# A nanobody against ribonuclease VapC

The site considered here, on the bacterial ribonuclease VapC, posed a mixed chemical problem. Its helices and loops placed nonpolar side chains beside charged ones, so a binder had to cover a greasy surface while accommodating groups that prefer water. The effect of each replacement on binding was estimated by a computational model, and all structures and outcomes were computed rather than measured.

Target sequence: MRPILLDTNAYSDFMQGVADIVEIIALADRIYLSSTVLGELLSGFAVGKREAQNRLELTKFLRSPRVEILSITDSTADFYATIYANLRRKGRPIPTNDMWIAASAMECGAILITRDQHFAHIENLRLGQTAADIMP

Starting nanobody: QLQLVETGGGLVKPGGSLRLSCVVSGFNISYYYLAWVRQAPGKELEWVSDIFPLLDSIYYADSVKGRFTISTDNAKNTLYLQMSSLKPEDTAVYYCARGGPGGSLGMDYWGQGTQVTVSS

In silico complex, binder last:
């Protein structure tokens, strides 16, 4: 089974009990968060009203044996550059953070779990929203 | 109807053991944080331990680490707290509680509690 990578909204949907994402998390063998997603989550916690609780919940999530944080490296940057060039040729800009998230997913061969339509413009990126999307 | 019902409390001498049970109906325990929280007479609530079976996550308060063991039996939809080497300061009403949907730690539902008294 391919690993999954959660975007920021997918993590938040899990914490809200959204049924499709809970099922995805239950079935996946390996769950990634990229450093970019972590930064978005921590930024949102820092400006919100529940920072201490949100950080504790994230800490407990990250300690699961199935969960791993992905670092950004020079290899990730190569995937980013390819994504950037392809999107520029198409005239379809997307947020910089989304390009880094996609780069991390492609680098590790993961299915990116997201409901954000921006990612549909990225060639060769595997996308999922339901348990059926992650099953072999 | 969501229900959490604690049993297994009682009077025990220092150094003794008890096993608390929390039988749950109305939801699948695998998908929620489940916690044991206690309140000693005249004291504030004290978090004791929690478990999230979906993520294989178990945590203990320092005051009980090494003496208490939290577990679940998913087939019986039951949460347990095995207490060993009990001390008088463990005397409290023990509650089981469920976190919010999707692993949120806000405790939405509580049992009525079971009394544990550790005394010679």
């Amino acid at each position: 089974m391919r690993p999954i990578l959660l975007d920021t909204n997918a993590y938040s949907d899990f914490m809200q009990g959204v049924a499709d994402i809970v099922e995805i998390i239950a079935l996946a063998d390996r769950i990634y968060l990229s450093s970019t997603v972590l930064g978005e989550l921590l930024s949102g916690f820092a400006v919100g009203k529940r920072e201490a609780q949100n950080r504790l919940e994230l800490t407990k999530f990250l300690r699961s044996p199935r969960v791993e944080i992905l670092s950004i490296t020079d290899s990730t940057a190569d995937f980013y550059a390819t994504i950037y060039a392809n999107l520029r040729r198409k005239g379809r800009p997307i947020p910089t953070n989304d390009m880094w998230i996609a780069a991390s997913a492609m680098e590790c061969g993961a299915i990116l779990i997201t409901r954000d339509q921006h990612f549909a413009h990225i060639e060769n990126l595997r996308l999922g929203q339901t348990a059926a999307d992650i099953m072999p | 109807q969501l229900q959490l019902v604690e049993t297994g409390g009682g009077l025990v001498k220092p150094g003794g053991s008890l096993r608390l049970s929390c039988v749950v109906s109305g939801f699948n325990i695998s998908y929620y944080y489940l916690a044991w929280v206690r309140q000693a007479p005249g004291k504030e609530l004290e978090w004791v331990s929690d478990i999230f079976p979906l993520l294989d996550s178990i945590y203990y308060a320092d005051s009980v680490k090494g003496r208490f063991t939290i577990s679940t039996d998913n087939a019986k939809n039951t949460l347990y707290l095995q207490m060993s080497s009990l001390k008088p300061e463990d005397t409290a009403v023990y509650y089981c509680a469920r976190g919010g949907p999707g692993g949120s730690l806000g405790m939405d539902y509580w049992g009525q509690g079971t009394q544990v008294t550790v005394s010679s």

Residues were numbered sequentially along each chain, without an antibody numbering scheme. Each trial was compared with the parent sequence, the best design up to that point.

## 1. L105A

The model indicated that L105A, in CDR3, left the interface about as strong as before. Leucine had rested against target L56, E57 and K60, with a backbone hydrogen bond to E57. Alanine kept only the K60 contact, which suggested that the larger side chain contributed little. The replacement was not retained.

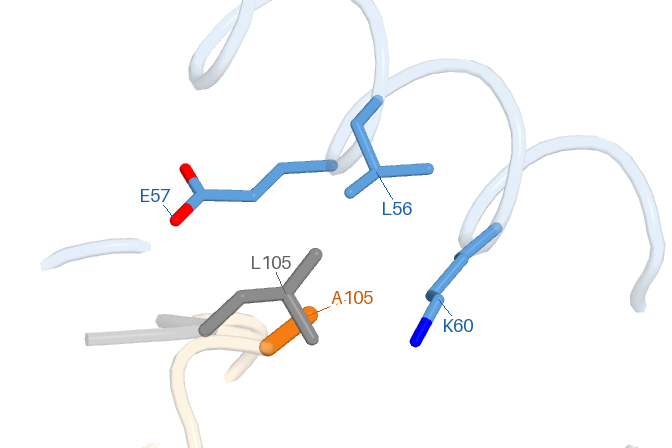
L105A with the old side chain in gray, the new one in orange and target L56, E57 and K60 in blue. Dashes in these pictures mark polar contacts in a single prediction; a bond that most other predictions lack is treated as absent in the text.

## 2. G103E

G103E greatly weakened predicted affinity. This CDR3 glycine had grazed target M15 and E57, and the variant could not be placed reliably. Glutamate may have crowded the site while bringing like charges together.

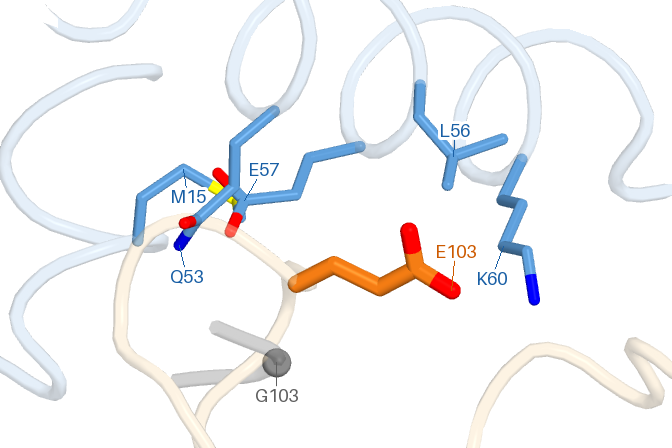
G103E laid onto the earlier pose, near target M15, E57 and K60.

## 3. L54Q

The computed effect of L54Q on binding was a large reduction. The CDR2 leucine had nestled against target F14, I25 and A26, its backbone hydrogen-bonded to target R66. No dependable pose emerged for glutamine, whose amide probably suited this nonpolar patch poorly.

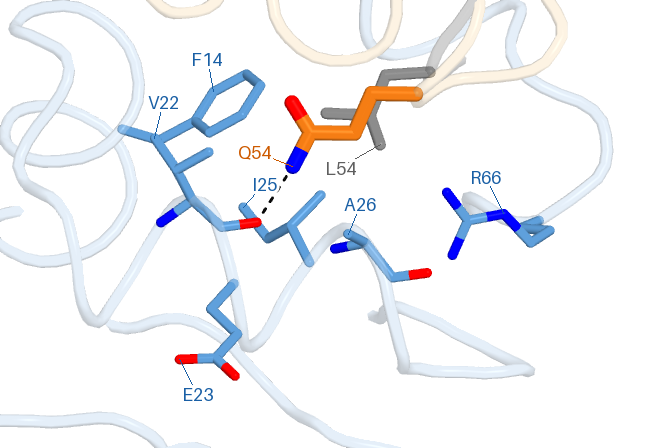
L54Q among target F14, I25, A26 and R66.

## 4. G102L

The binder bearing G102L underperformed the parent sequence in the model. Glycine had lain lightly against target F14, M15 and G17. The new geometry was uncertain, but leucine may have needed more room than this part of CDR3 allowed.

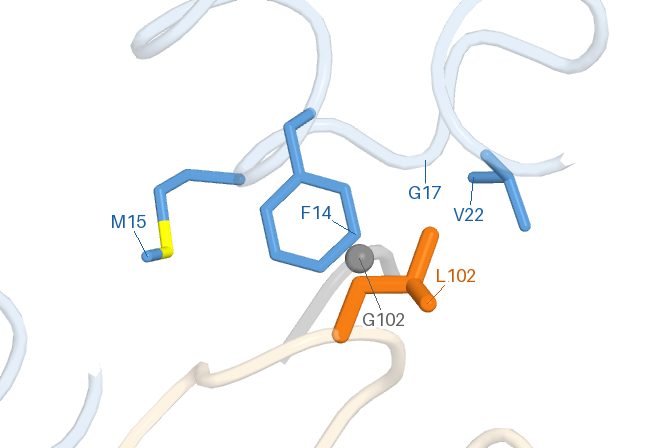
G102L beside target F14, M15 and G17.

## 5. S104F

According to the model, S104F weakened the interface. The CDR3 serine had skimmed target M15, Q53 and E57. The variant's contacts were unresolved, though a bulky ring plausibly fitted badly in these largely polar surroundings.

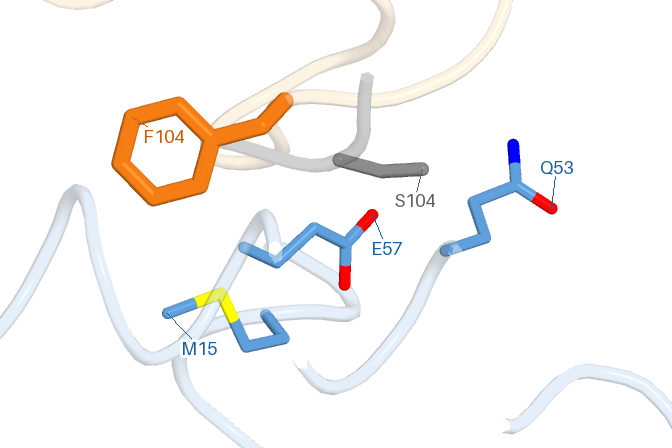
S104F near target M15, Q53 and E57.

## 6. D50Y

D50Y sharply lowered predicted affinity. The CDR2 aspartate had formed a salt bridge with target K60, which neutral tyrosine could not reproduce. No reliable pose was found, and either lost charge or added bulk could have been responsible.

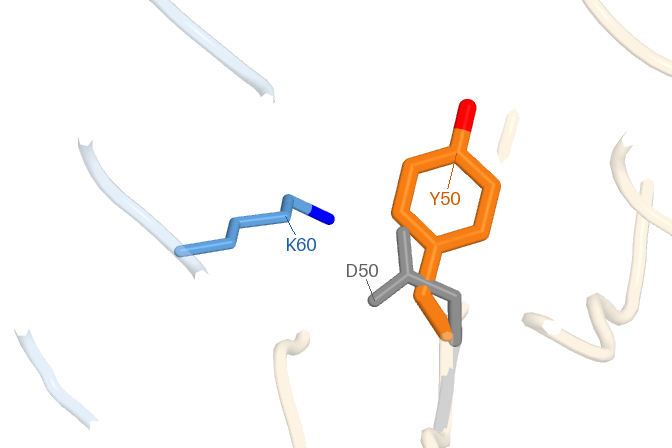
D50Y laid onto the earlier pose, beside target K60.

## 7. D56W and S104Y

The joint effect of D56W and S104Y was a reduction in modelled binding. Aspartate had leaned on target P65, while serine had lightly met target M15, Q53 and E57. With the new arrangement uncertain, the loss could not be assigned to either aromatic replacement.

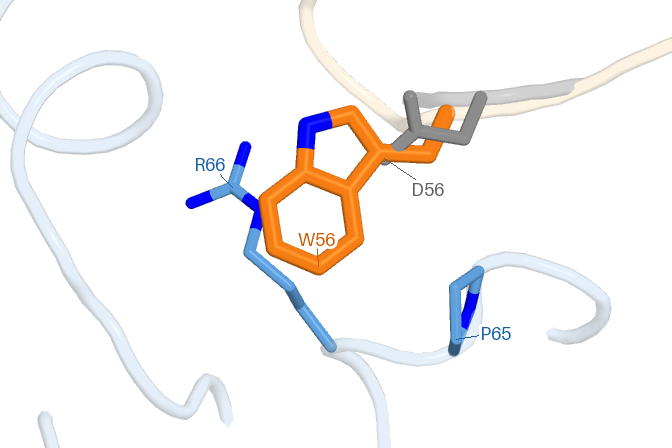
D56W beside target P65 and R66.

## 8. G103N

The binder bearing G103N was predicted to fall far short of the parent sequence. Glycine's faint contacts with target M15 and E57 gave way to no trustworthy pose. Because neutral asparagine fared badly, as glutamate had, size or backbone geometry seemed a likelier cause than charge alone.

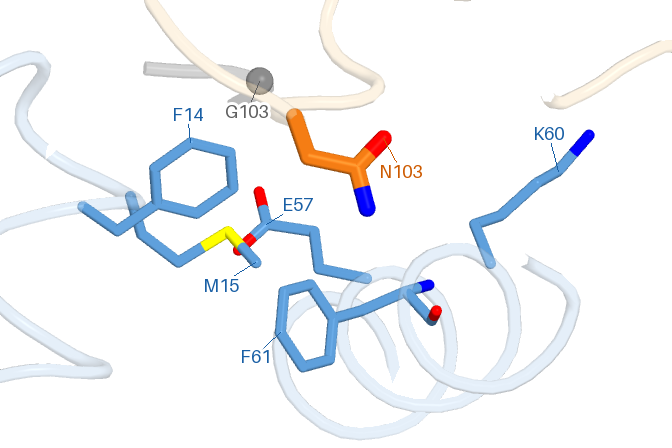
G103N among target F14, M15 and E57.

## 9. F52I

The model found that F52I left the interface's strength essentially intact. The CDR2 ring had lain against target F14, whereas isoleucine only brushed target K60. A new hydrogen bond from binder S57 to that lysine's backbone may have compensated. The parent sequence stayed unchanged.

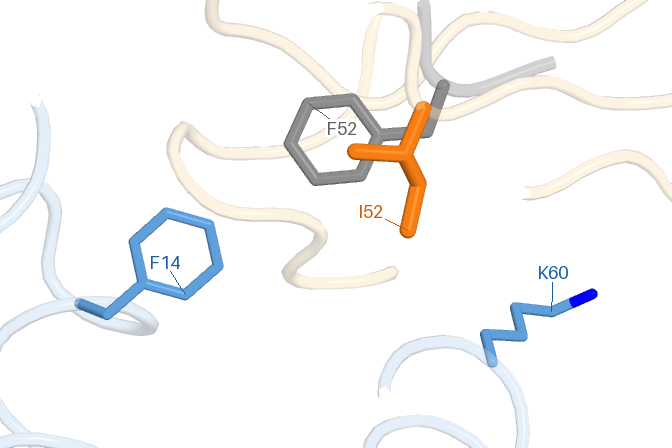
F52I with target F14 and K60.

## 10. P101Y

P101Y severely weakened expected affinity. Proline had made glancing contact with target M15, Q16 and G17, and the variant had no well-defined placement. Exchanging its rigid ring for a large aromatic group may have disturbed the shape of CDR3.

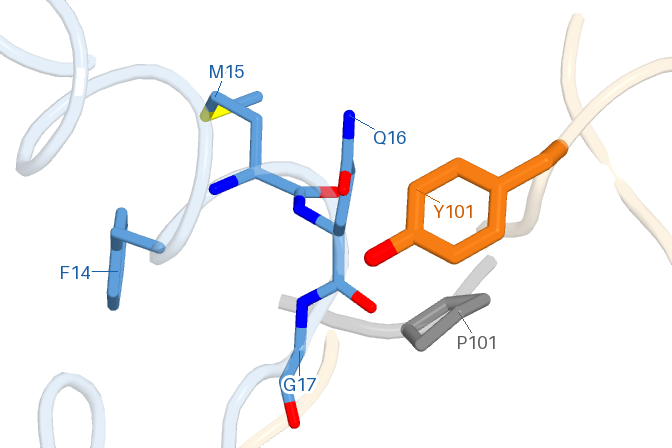
P101Y laid onto the earlier pose, near target M15, Q16 and G17.

## 11. S57T

The predicted effect of S57T, judged against the parent sequence, was an improvement. The CDR2 serine had scarcely reached target K60, while threonine settled against target S64. Its extra methyl group probably improved the fit without sacrificing the hydroxyl. S57T was carried forward.

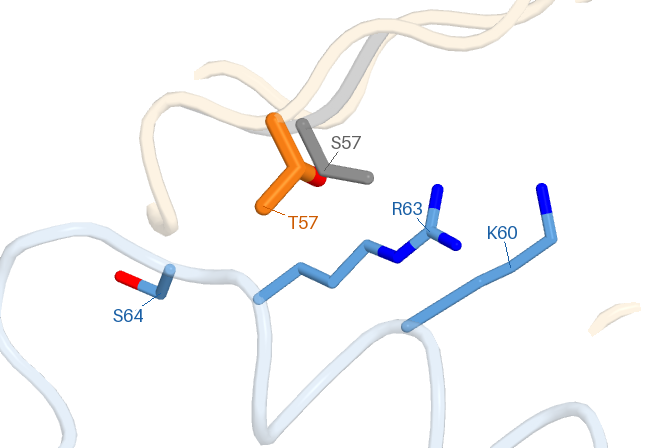
S57T near target K60, R63 and S64.

## 12. L54I and G102D

The binder bearing L54I and G102D greatly underperformed the new parent sequence in the model, and its pose was uncertain. Leucine had covered target F14, I25 and A26, and glycine had bordered target F14, M15 and G17. Altered branching, an intruding carboxylate or both might have explained the loss.

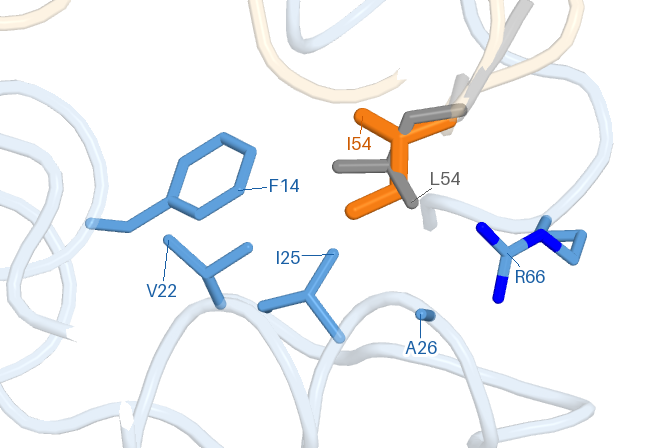
L54I among target F14, I25, A26 and R66.

## 13. T57A

The model indicated that T57A greatly weakened the interface. Alanine still met target S64, as threonine had, and also reached target R63, so the contacts did not explain the result. Threonine remained the most favored of the three residues examined here.

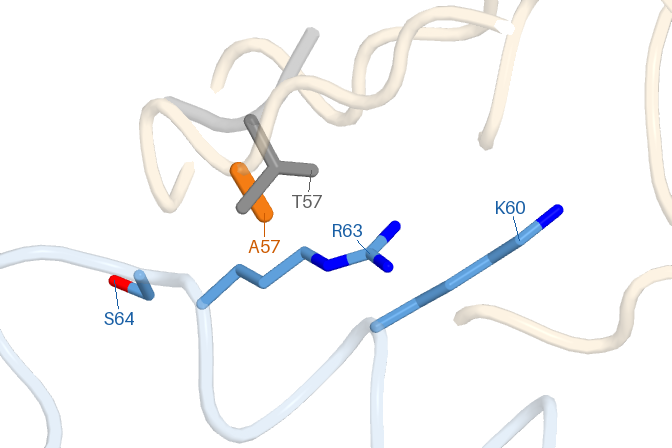
T57A near target K60, R63 and S64.

## 14. L55W

L55W cut predicted affinity steeply. The CDR2 leucine had fitted against target F14, F61 and S64, with a backbone hydrogen bond to the serine. Tryptophan could not be positioned with confidence and, although hydrophobic, was probably too large for the space.

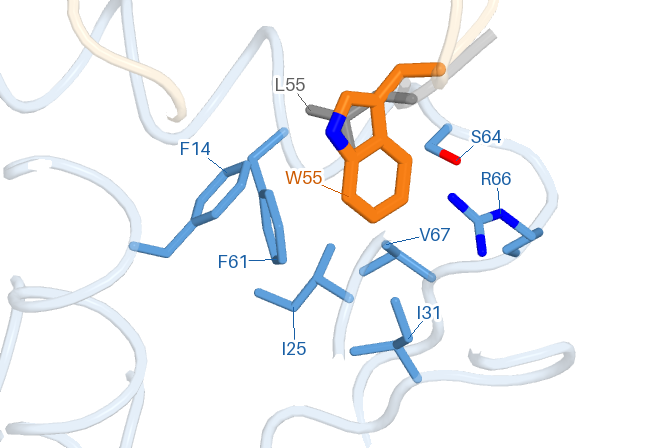
L55W among target F14, F61 and S64.

## 15. L54Q and P101N

Together, L54Q and P101N brought a large reduction in computed binding. Leucine had occupied the nonpolar patch around target I25, and proline had rested on target Q16. No credible pose replaced these contacts. L54Q alone had been very damaging in the earlier parent sequence, so the contribution of P101N remained unknown.

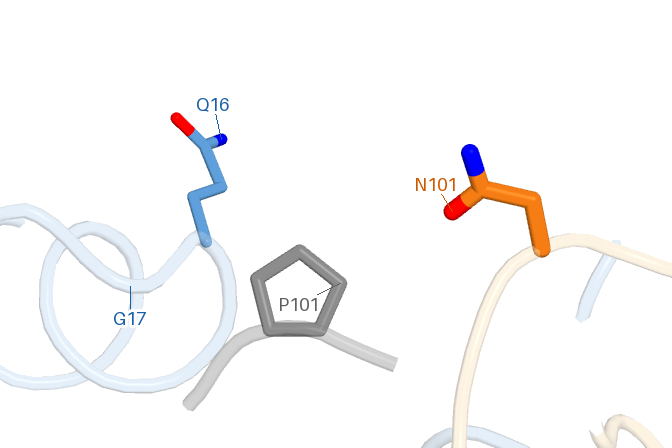
P101N laid onto the earlier pose, beside target Q16 and G17.

## 16. Y59E

The binder bearing Y59E was predicted to outperform the parent sequence. The CDR2 tyrosine had lain against target K60 and R63. Glutamate formed salt bridges with both and stayed in close contact with the arginine, suggesting that complementary charge served this basic pair better than a ring. Y59E joined S57T in the parent sequence.

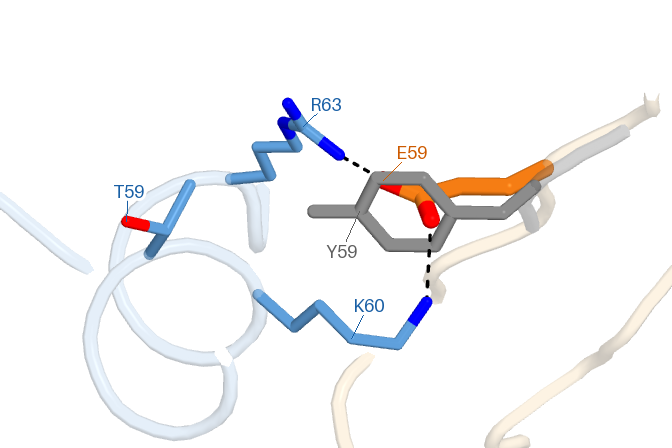
Y59E with target K60 and R63.

## 17. G103N

In the updated parent sequence, the model again found that G103N greatly weakened the interface. Glycine had grazed target F14, M15 and E57. Asparagine hydrogen-bonded to target Q53, but binder L105 lost its contact with target K60. Accommodating the side chain apparently cost more than the new bond returned.

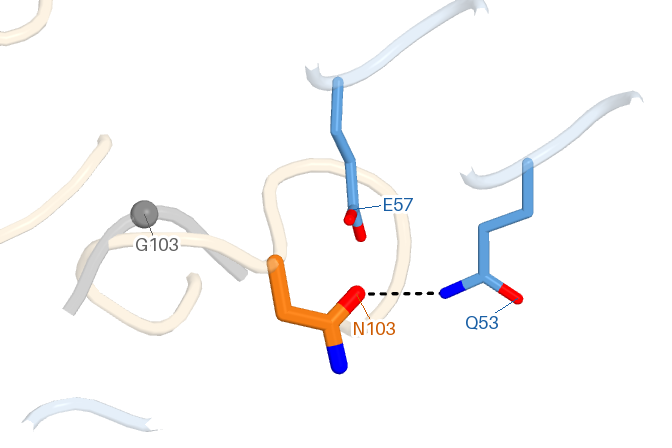
G103N with the old binder laid onto the new pose, near target Q53 and E57.

## 18. L105A and G106R

L105A and G106R together improved predicted affinity, and both were kept. Alanine gave up leucine's packing against target L56 and E57 but retained the target K60 contact and the backbone hydrogen bond to E57. Arginine only brushed target Q53 and E57, where glycine had brushed Q53 alone. Binder G103 also gained a hydrogen bond with target F14, backbone to backbone.

The loop may have settled more favorably, perhaps helped by positive charge near target E57. L105A had been neutral in an earlier background, but G106R was never tested alone, so the gain belonged to the pair.

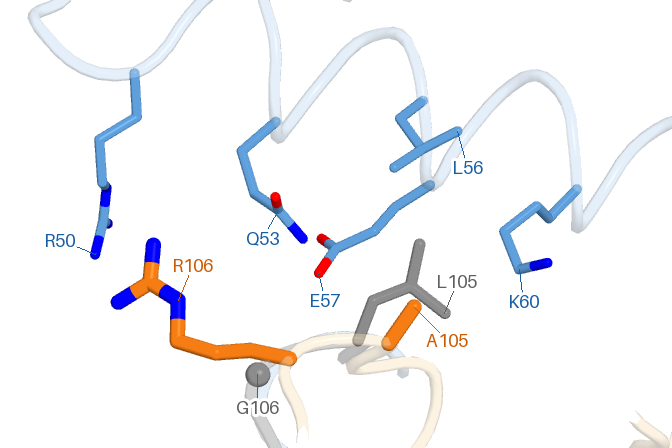
L105A and G106R near target Q53, L56, E57 and K60.

## What the site favored

The best design carried S57T, Y59E, L105A and G106R, and its predicted binding was far better than that of the starting nanobody.

Final sequence: QLQLVETGGGLVKPGGSLRLSCVVSGFNISYYYLAWVRQAPGKELEWVSDIFPLLDTIEYADSVKGRFTISTDNAKNTLYLQMSSLKPEDTAVYYCARGGPGGSARMDYWGQGTQVTVSS

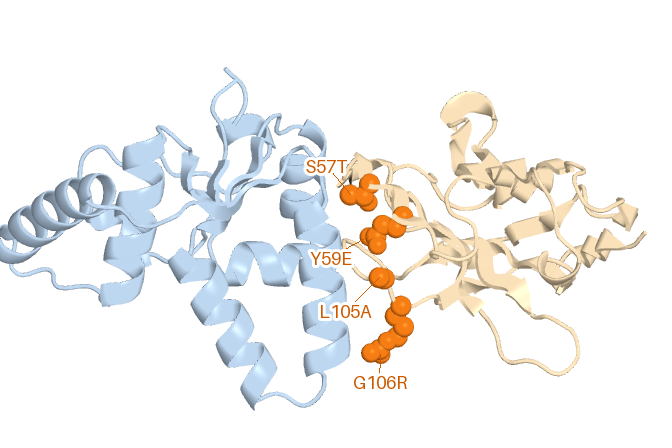
The whole final complex, with the target pale blue, the binder pale orange and side chains differing from the start as orange spheres.

The predictions favored a CDR2 that matched both kinds of target surface. Binder L54 and L55 covered the nonpolar patch of target F14, I25, A26 and F61, where glutamine at 54 and tryptophan at 55 were strongly disfavored. Acidic side chains suited the basic patch, with binder D50 pairing with target K60 and binder E59 with target K60 and R63. Threonine was preferred at binder position 57, while position 52 tolerated isoleucine in place of its ring.

In CDR3, the predictions favored compact residues and backbone hydrogen bonds: proline at 101, glycines at 102 and 103, and serine at 104, followed by alanine at 105 combined with arginine at 106. They argued against adding bulk at positions 101 to 104, against exchanging the charge at 50 for a ring, and against giving up glycine at 103 even for a new hydrogen bond.